# Tuning a nanobody against a bacterial DUF5655 protein

The starting design is a nanobody (VHH) that rests all three CDR loops on a bacterial DUF5655 domain-containing protein.

Target: MAQANEVIKDRYEALKAFLLALGDDVQIKELKNYIAFKRIRNFACIEFSPQAGKIYAYIKVNPGSVNIIEGFTRDVRNIGHWGTGDLEITIISDDDIERAKPLLARSYEIN

Starting nanobody: EVQLVESGGGLVQPGGSLTLSCAASGFTVGDHVTAWYRQAPGKKRELVAGITHTGNPYYMDSVKGRFTISRDNAKNSVYLQMNSLRAEDTAVYYCATVLKAPFGDYLDESNYDLWGQGTLVTVSS

The predicted pose of the binder on its target:
């Protein structure tokens, strides 16, 4: 994480702890504009928007298999974003991390 | 089909300003990362600035504080406001867009799927 305010930084650390706890095979690769969490393949890519107070997670879960919730989940298969992933999760609060956990775990299990 | 067209280049004195425009057609520019690259004579093409699909800008250190990238979704265009121009800013400027999510990051120009033809900026007294 190259740029963040204190709230975003703390929230990312909570998210990171959860992602690492999914399994001992989780590896982290920091790129210039996002952080990749991977097993053999990336299962979550984390991008920061500190000015907006947001963290975005891009995961490899089929958007057709989830109930899309406006403001929280978005089908990004046709969006030119950084990082791999078909589903975008928007995290603006710690509650959003809790809401995201089942989806993050699903991406980990599939990948 | 899909296209990017740059405009706004020209001759300007050191300390001057220019605004470059990148007009997109065939796709919605606001759904995609768009960046400005430049290539000075005899040099490799280099990243200048970019703006993510969520509107988050990023800049190389050499232009921070002098250049501002912006997007106008109603005009389907991205802009580069260049202030306090210097001789080393002389280059052909290209806009480029990520159409599909890549492996890698903004520093690797191969991650940009669509490029404009370029517009020449000359900073000379």

All structures and outcomes here are predicted rather than measured, and real binding may differ. Numbering is sequential along each chain, not by an antibody scheme.

CDR1 lies along the target's Ile79–Thr84 loop, making backbone hydrogen bonds with Gly80. CDR2 reaches the target's strands at Phe48, Tyr56, Tyr58 and Glu88. CDR3 gathers around target Trp82 and extends to the Leu31–Tyr34 loop. Each step mutates the working design, the best so far, and is compared with it.

## 1. T52S

T52S ranks lower and is dropped. Binder Thr52, in CDR2, only grazes target Glu47 and Trp82, and the serine variant cannot be placed reliably. Such light contacts do not explain the loss.

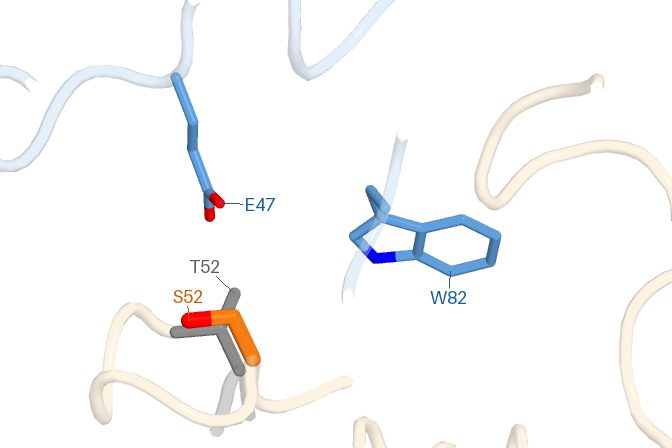
T52S near target Glu47 and Trp82, with the old side chain gray, the new one orange and target residues blue. Each close-up shows one of several predicted models, with close polar atoms joined by dashes; only those that persist from model to model count as bonds in the text.

## 2. N56Q/L99T

With N56Q/L99T, predicted affinity is far lower. Binder Asn56, in CDR2, hydrogen-bonds to the backbone of target Phe48, while Leu99, in CDR3, brushes target Ile79 and Gly80. The variant has no dependable pose, and this step cannot separate the mutations.

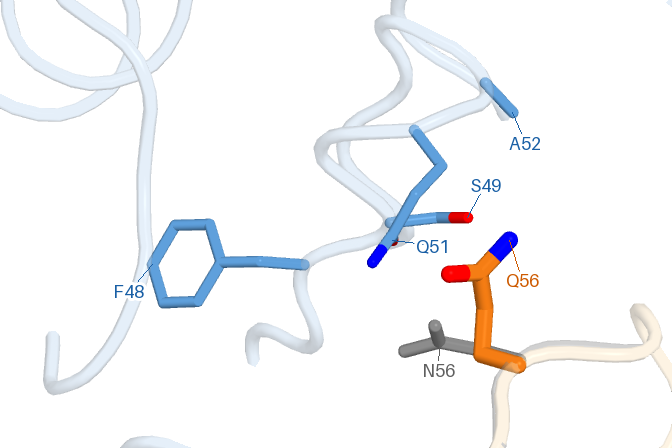
N56Q, laid onto the earlier design's pose, beside target Phe48, Ser49 and Gln51.

## 3. N56Q

N56Q alone ranks about the same, so the starting design stays. The longer amide trades the bond to target Phe48 for faint contact with Ser49, Pro50 and Gln51. That bond appears dispensable, which implicates L99T, or the combination, in step 2.

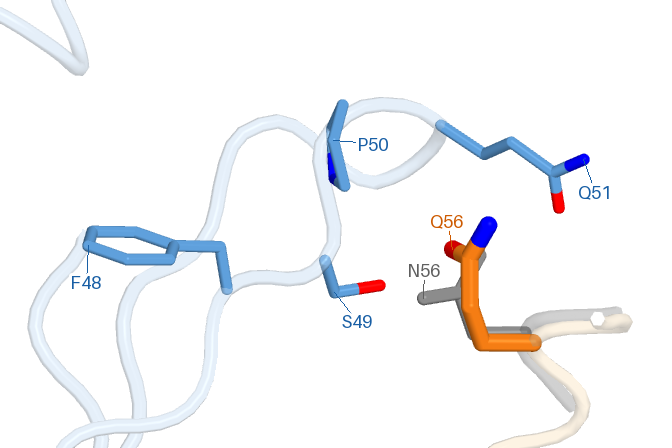
N56Q beside target Phe48, Ser49, Pro50 and Gln51.

## 4. N56L/D105N

The pair N56L/D105N ranks far lower. Leucine cannot make binder Asn56's side-chain hydrogen bond. In CDR3, Asp105 packs against target Leu31 and Lys32 and bonds to the latter's backbone. Removing a negative charge near that lysine may hurt, but the variant's placement is uncertain and neither mutation is isolated.

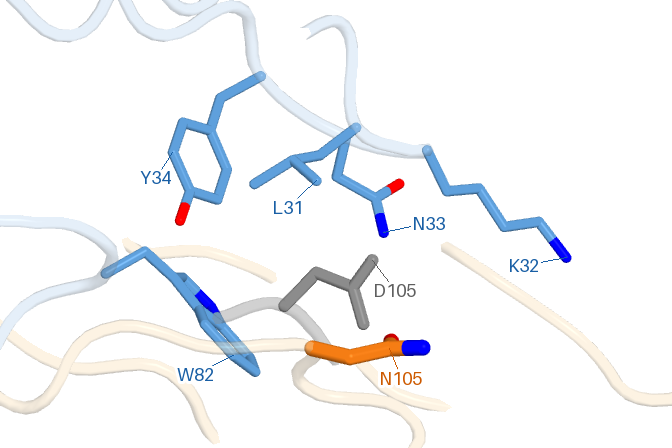
D105N near target Leu31, Lys32, Asn33 and Tyr34.

## 5. F103D

Predicted affinity is higher with F103D, which enters the working design. Binder Phe103, in CDR3, rests against target Thr84. Aspartate keeps that contact and adds a hydrogen bond to target Asn42, while binder Pro102 gains a backbone bond with target Gly83. These polar surroundings seem to suit a small hydrogen-bond acceptor better than an aromatic ring.

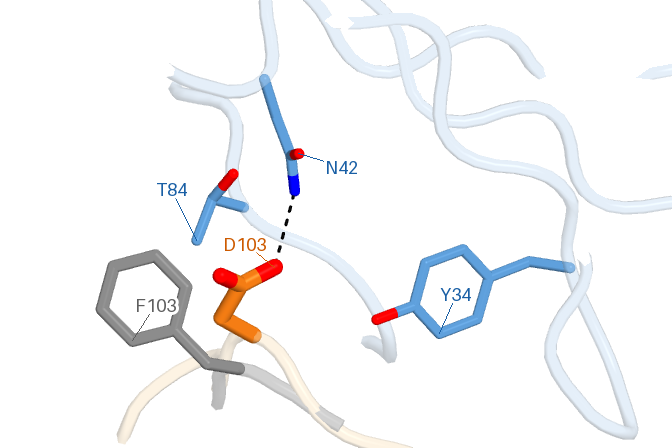
F103D among target Tyr34, Asn42 and Thr84.

## 6. V98N

V98N lowers predicted affinity. Binder Val98, in CDR3, packs against target Gly80 and Trp82. Asparagine bonds to the backbone of Gly80 and His81 but gives up Trp82, and binder His32 loses its contact with target Ile79. The new hydrogen bonds apparently do not repay the lost packing.

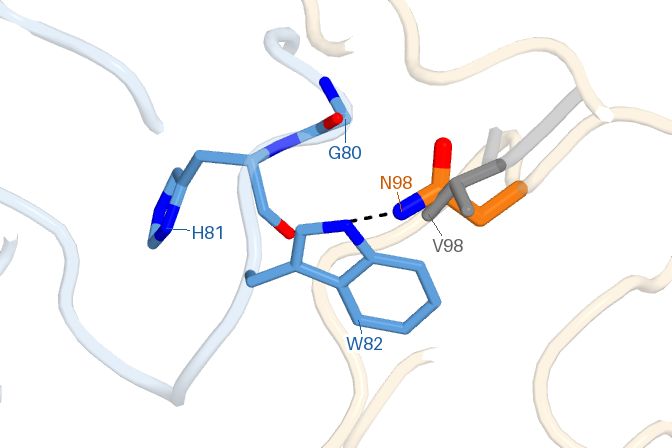
V98N against target Gly80, His81 and Trp82.

## 7. T52N/A101S

Together, T52N/A101S rank far lower and are set aside. Binder Thr52 lies at the edge of target Glu47 and Trp82, and Ala101, in CDR3, sits against target His81. No trustworthy pose emerges to show which mutation is responsible.

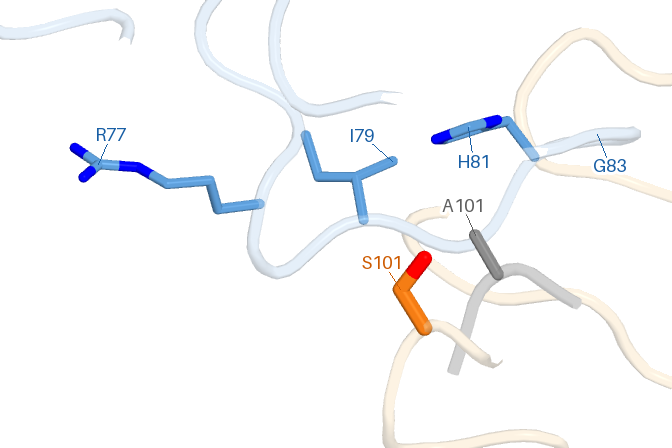
A101S near target Arg77, Ile79, His81 and Gly83.

## 8. V98I

Predicted affinity falls sharply with V98I. Isoleucine adds just one carbon where binder Val98 meets target Gly80 and Trp82, yet the complex is no longer modelled with confidence. Taken with step 6, this suggests a snug site that favors both valine's size and its nonpolar surface.

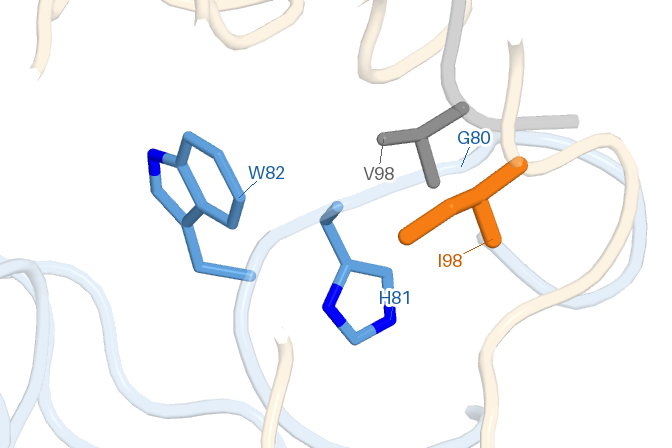
V98I against target Gly80, His81 and Trp82.

## 9. T54V/A101S

T54V/A101S ranks higher, and both mutations are carried forward. In CDR2, valine lies against target Tyr56 as threonine did, with a methyl replacing the hydroxyl. Binder Ser101 keeps alanine's packing against target His81 and adds hydrogen bonds to that side chain and to the backbone of Ile79 and His81.

Either mutation could contribute. Since serine is tolerated here, T52N becomes the likelier cause of the loss in step 7.

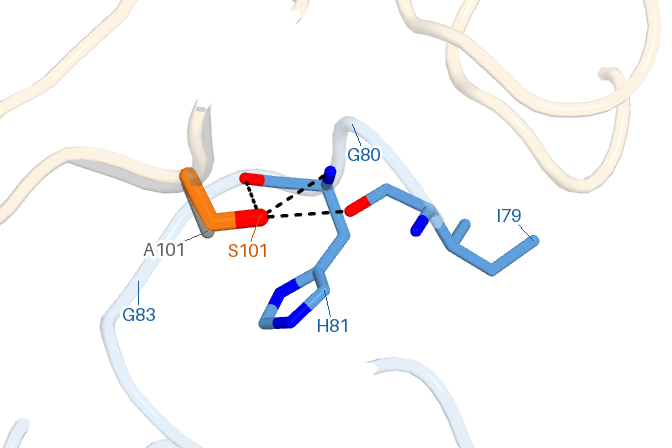
A101S beside target Ile79, Gly80, His81 and Gly83.

## 10. P102N

P102N raises predicted affinity and joins the working design. Like proline, asparagine at this CDR3 position contacts target Trp82 and pairs its backbone with Gly83. The difference appears next door, where binder Asp103 gains hydrogen bonds to the side chain and backbone of target Thr84. Removing proline's rigid ring may let the loop settle more favorably.

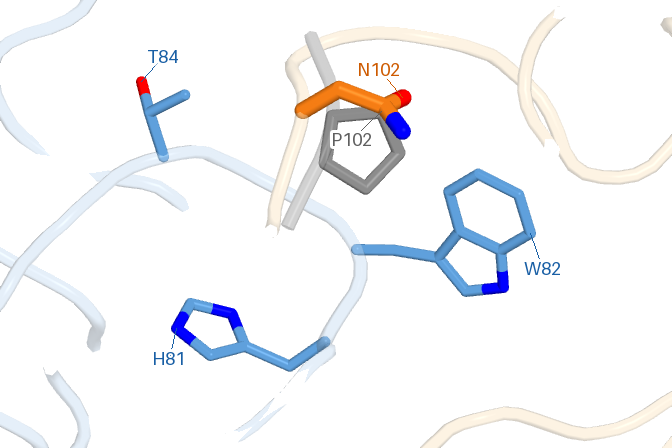
P102N near target His81, Trp82 and Thr84.

## 11. G104S

The G104S variant ranks far lower. Binder Gly104, in CDR3, hydrogen-bonds through its backbone to target Tyr34, and serine leaves no convincing pose. The loop may need backbone angles that favor glycine, or may lack room for a side chain.

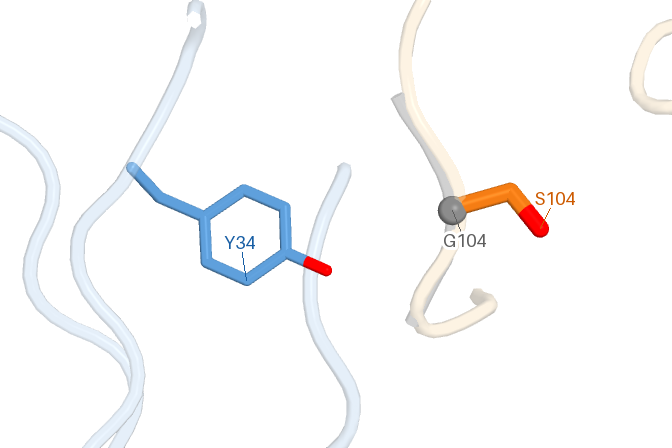
G104S beside target Tyr34.

## 12. V33W

With V33W, predicted affinity is lower. Binder Val33, in CDR1, pairs its backbone with target Gly80 and packs against His81 and Trp82. Tryptophan retains the Gly80 and Trp82 contacts, and the binder's Tyr58 newly reaches target Asn33 and Glu47. However, the His81 contact goes, as do binder Ser101's hydrogen bonds. The bulky ring probably disturbs that network.

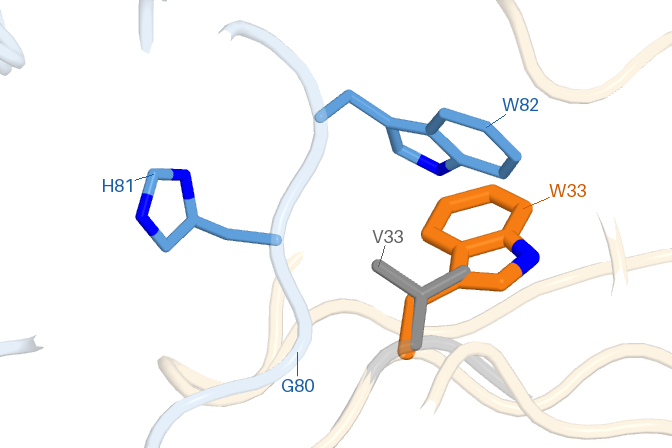
V33W against target Gly80, His81 and Trp82.

## 13. V33F/S101N

V33F/S101N ranks far below the working design. Both mutations enlarge binder side chains that touch target His81, and one removes Ser101's hydrogen-bonding hydroxyl. Crowding is plausible, although there is no reliable structure to confirm it or divide the blame.

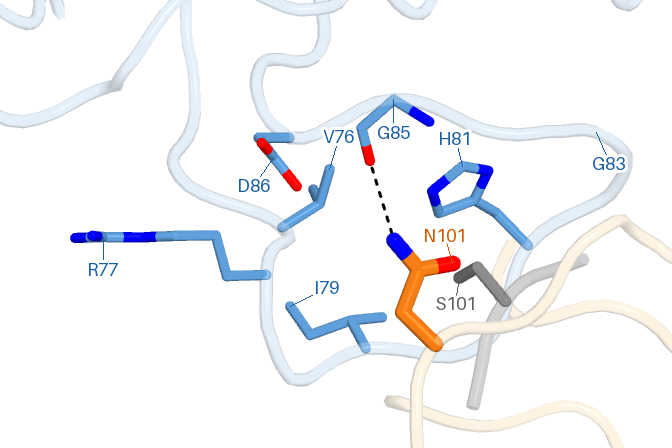
S101N near target Arg77, Ile79, His81 and Gly83.

## 14. H32Y/D103F

Predicted affinity is much lower for H32Y/D103F. Binder His32, in CDR1, lies against target Ile79 and Gly80 and bonds to the Gly80 backbone, a fit that the larger tyrosine may spoil. Phenylalanine cannot make binder Asp103's side-chain bonds to target Asn42 and Thr84. The pose is unresolved, and either change could matter.

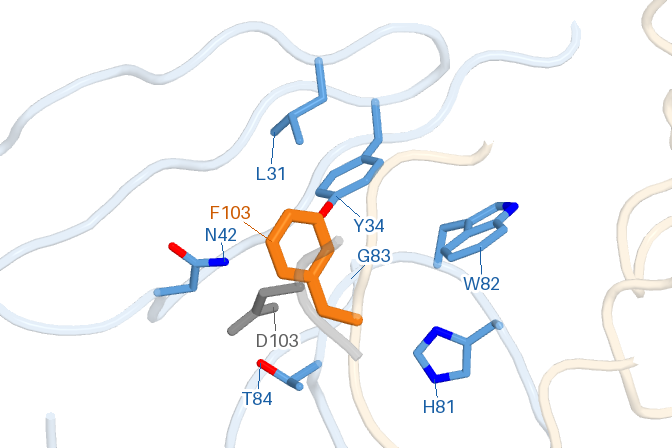
D103F, laid onto the earlier design's pose, near target Tyr34, Asn42 and Thr84.

## 15. H32L

H32L ranks lower. Leucine still touches target Ile79 but loses histidine's packing and hydrogen bond at Gly80. Binder Asp31 also leaves Ile79 and Gly80, forming a salt bridge with target Arg74. In CDR2, Thr52 gains a bond to target Glu47, while Asn56 stops packing against target Ser49. The gains seem not to offset CDR1's reduced contact with the target loop.

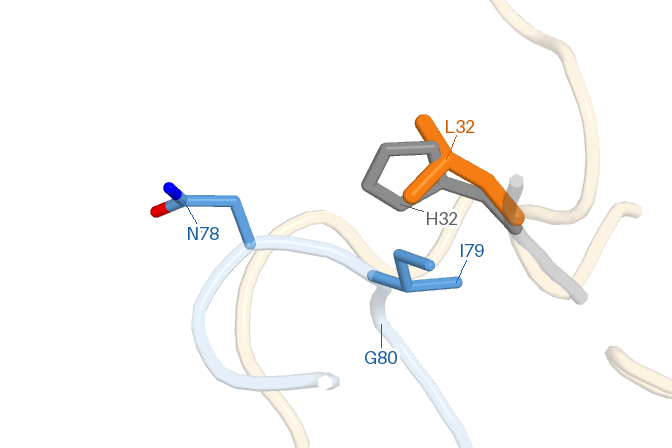
H32L beside target Asn78, Ile79 and Gly80.

## 16. V54L

V54L leaves predicted affinity essentially unchanged, so valine stays. Leucine keeps the contact with target Tyr56 and also reaches Glu47. Meanwhile, binder His53 and Asn56 lose their hydrogen bonds to target Glu88 and Phe48, respectively, and binder His32 parts from target Ile79. Gains and losses appear to cancel.

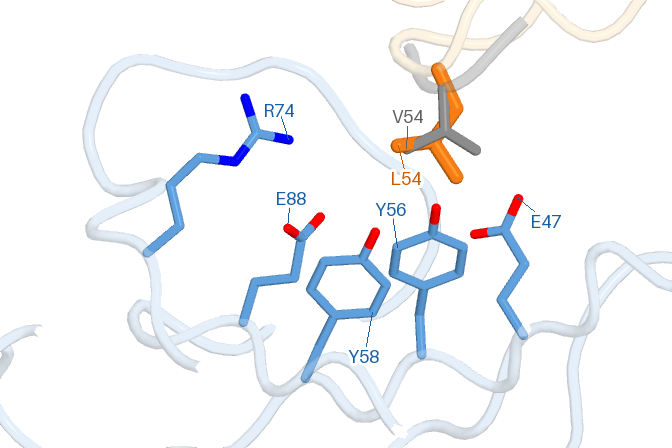
V54L among target Glu47, Tyr56, Tyr58 and Glu88.

## 17. D103F

On its own, D103F ranks far lower, and aspartate is retained. The ring packs against target Tyr34, Ala36 and Asn42, but the hydrogen bonds to Tyr34, Asn42 and Thr84 disappear. This supports the polar preference inferred in step 5, and could account for step 14 without any cost from H32Y.

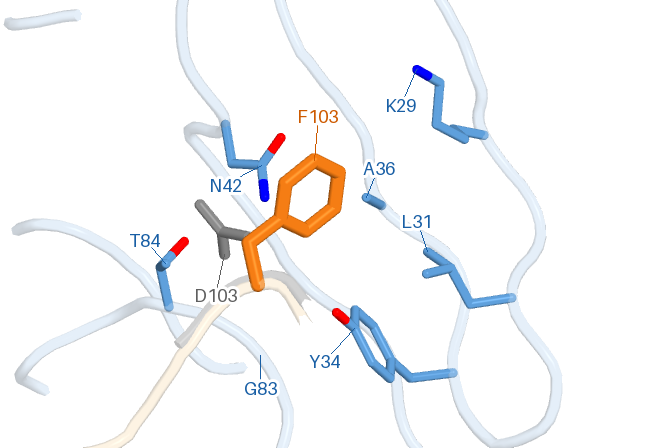
D103F among target Tyr34, Ala36, Asn42 and Thr84.

## The final design

The best design is the one from step 10, carrying T54V/A101S/P102N/F103D. It ranks far higher than the start, and its interface is predicted with moderate confidence.

Final nanobody: EVQLVESGGGLVQPGGSLTLSCAASGFTVGDHVTAWYRQAPGKKRELVAGITHVGNPYYMDSVKGRFTISRDNAKNSVYLQMNSLRAEDTAVYYCATVLKSNDGDYLDESNYDLWGQGTLVTVSS

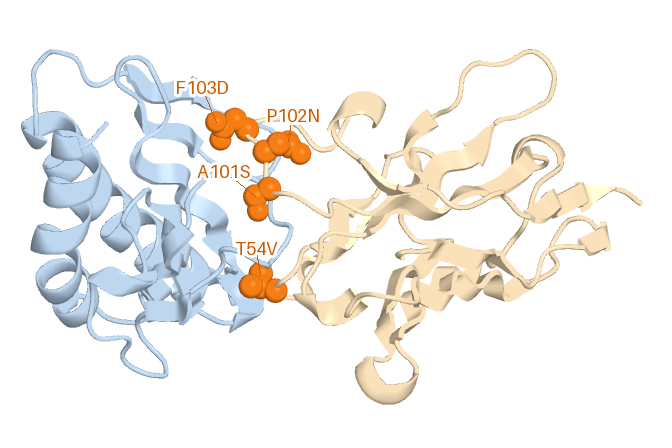
The final complex, with the target pale blue, the binder pale orange and side chains that differ from the start as orange spheres.

## What this target wants from a binder

The predictions favor a close fit to the target's Ile79–Thr84 loop, with hydrogen bonds to its backbone and packing around Trp82. In the binder, that means histidine at 32, compact valines at 33 and 98, and a polar CDR3 stretch of Ser101, Asn102 and Asp103, followed by Gly104. Asp103 has the clearest support, having been tested in both directions.

Binder His53, Tyr106, Leu107, Asn111 and Tyr112 also line the interface, though their preferences are untested. CDR2 offers some latitude: valine or leucine serves at 54, and asparagine or glutamine at 56.

The predictions disfavor aromatic rings at binder positions 33 and 103, a larger or polar residue at 98, and serine at 104. Binder Thr52, Leu99 and Asp105 are best left alone, although the evidence for the last two comes only from paired mutations. Above all, they disfavor new contacts that come at the expense of the fit around target Gly80, His81 and Trp82.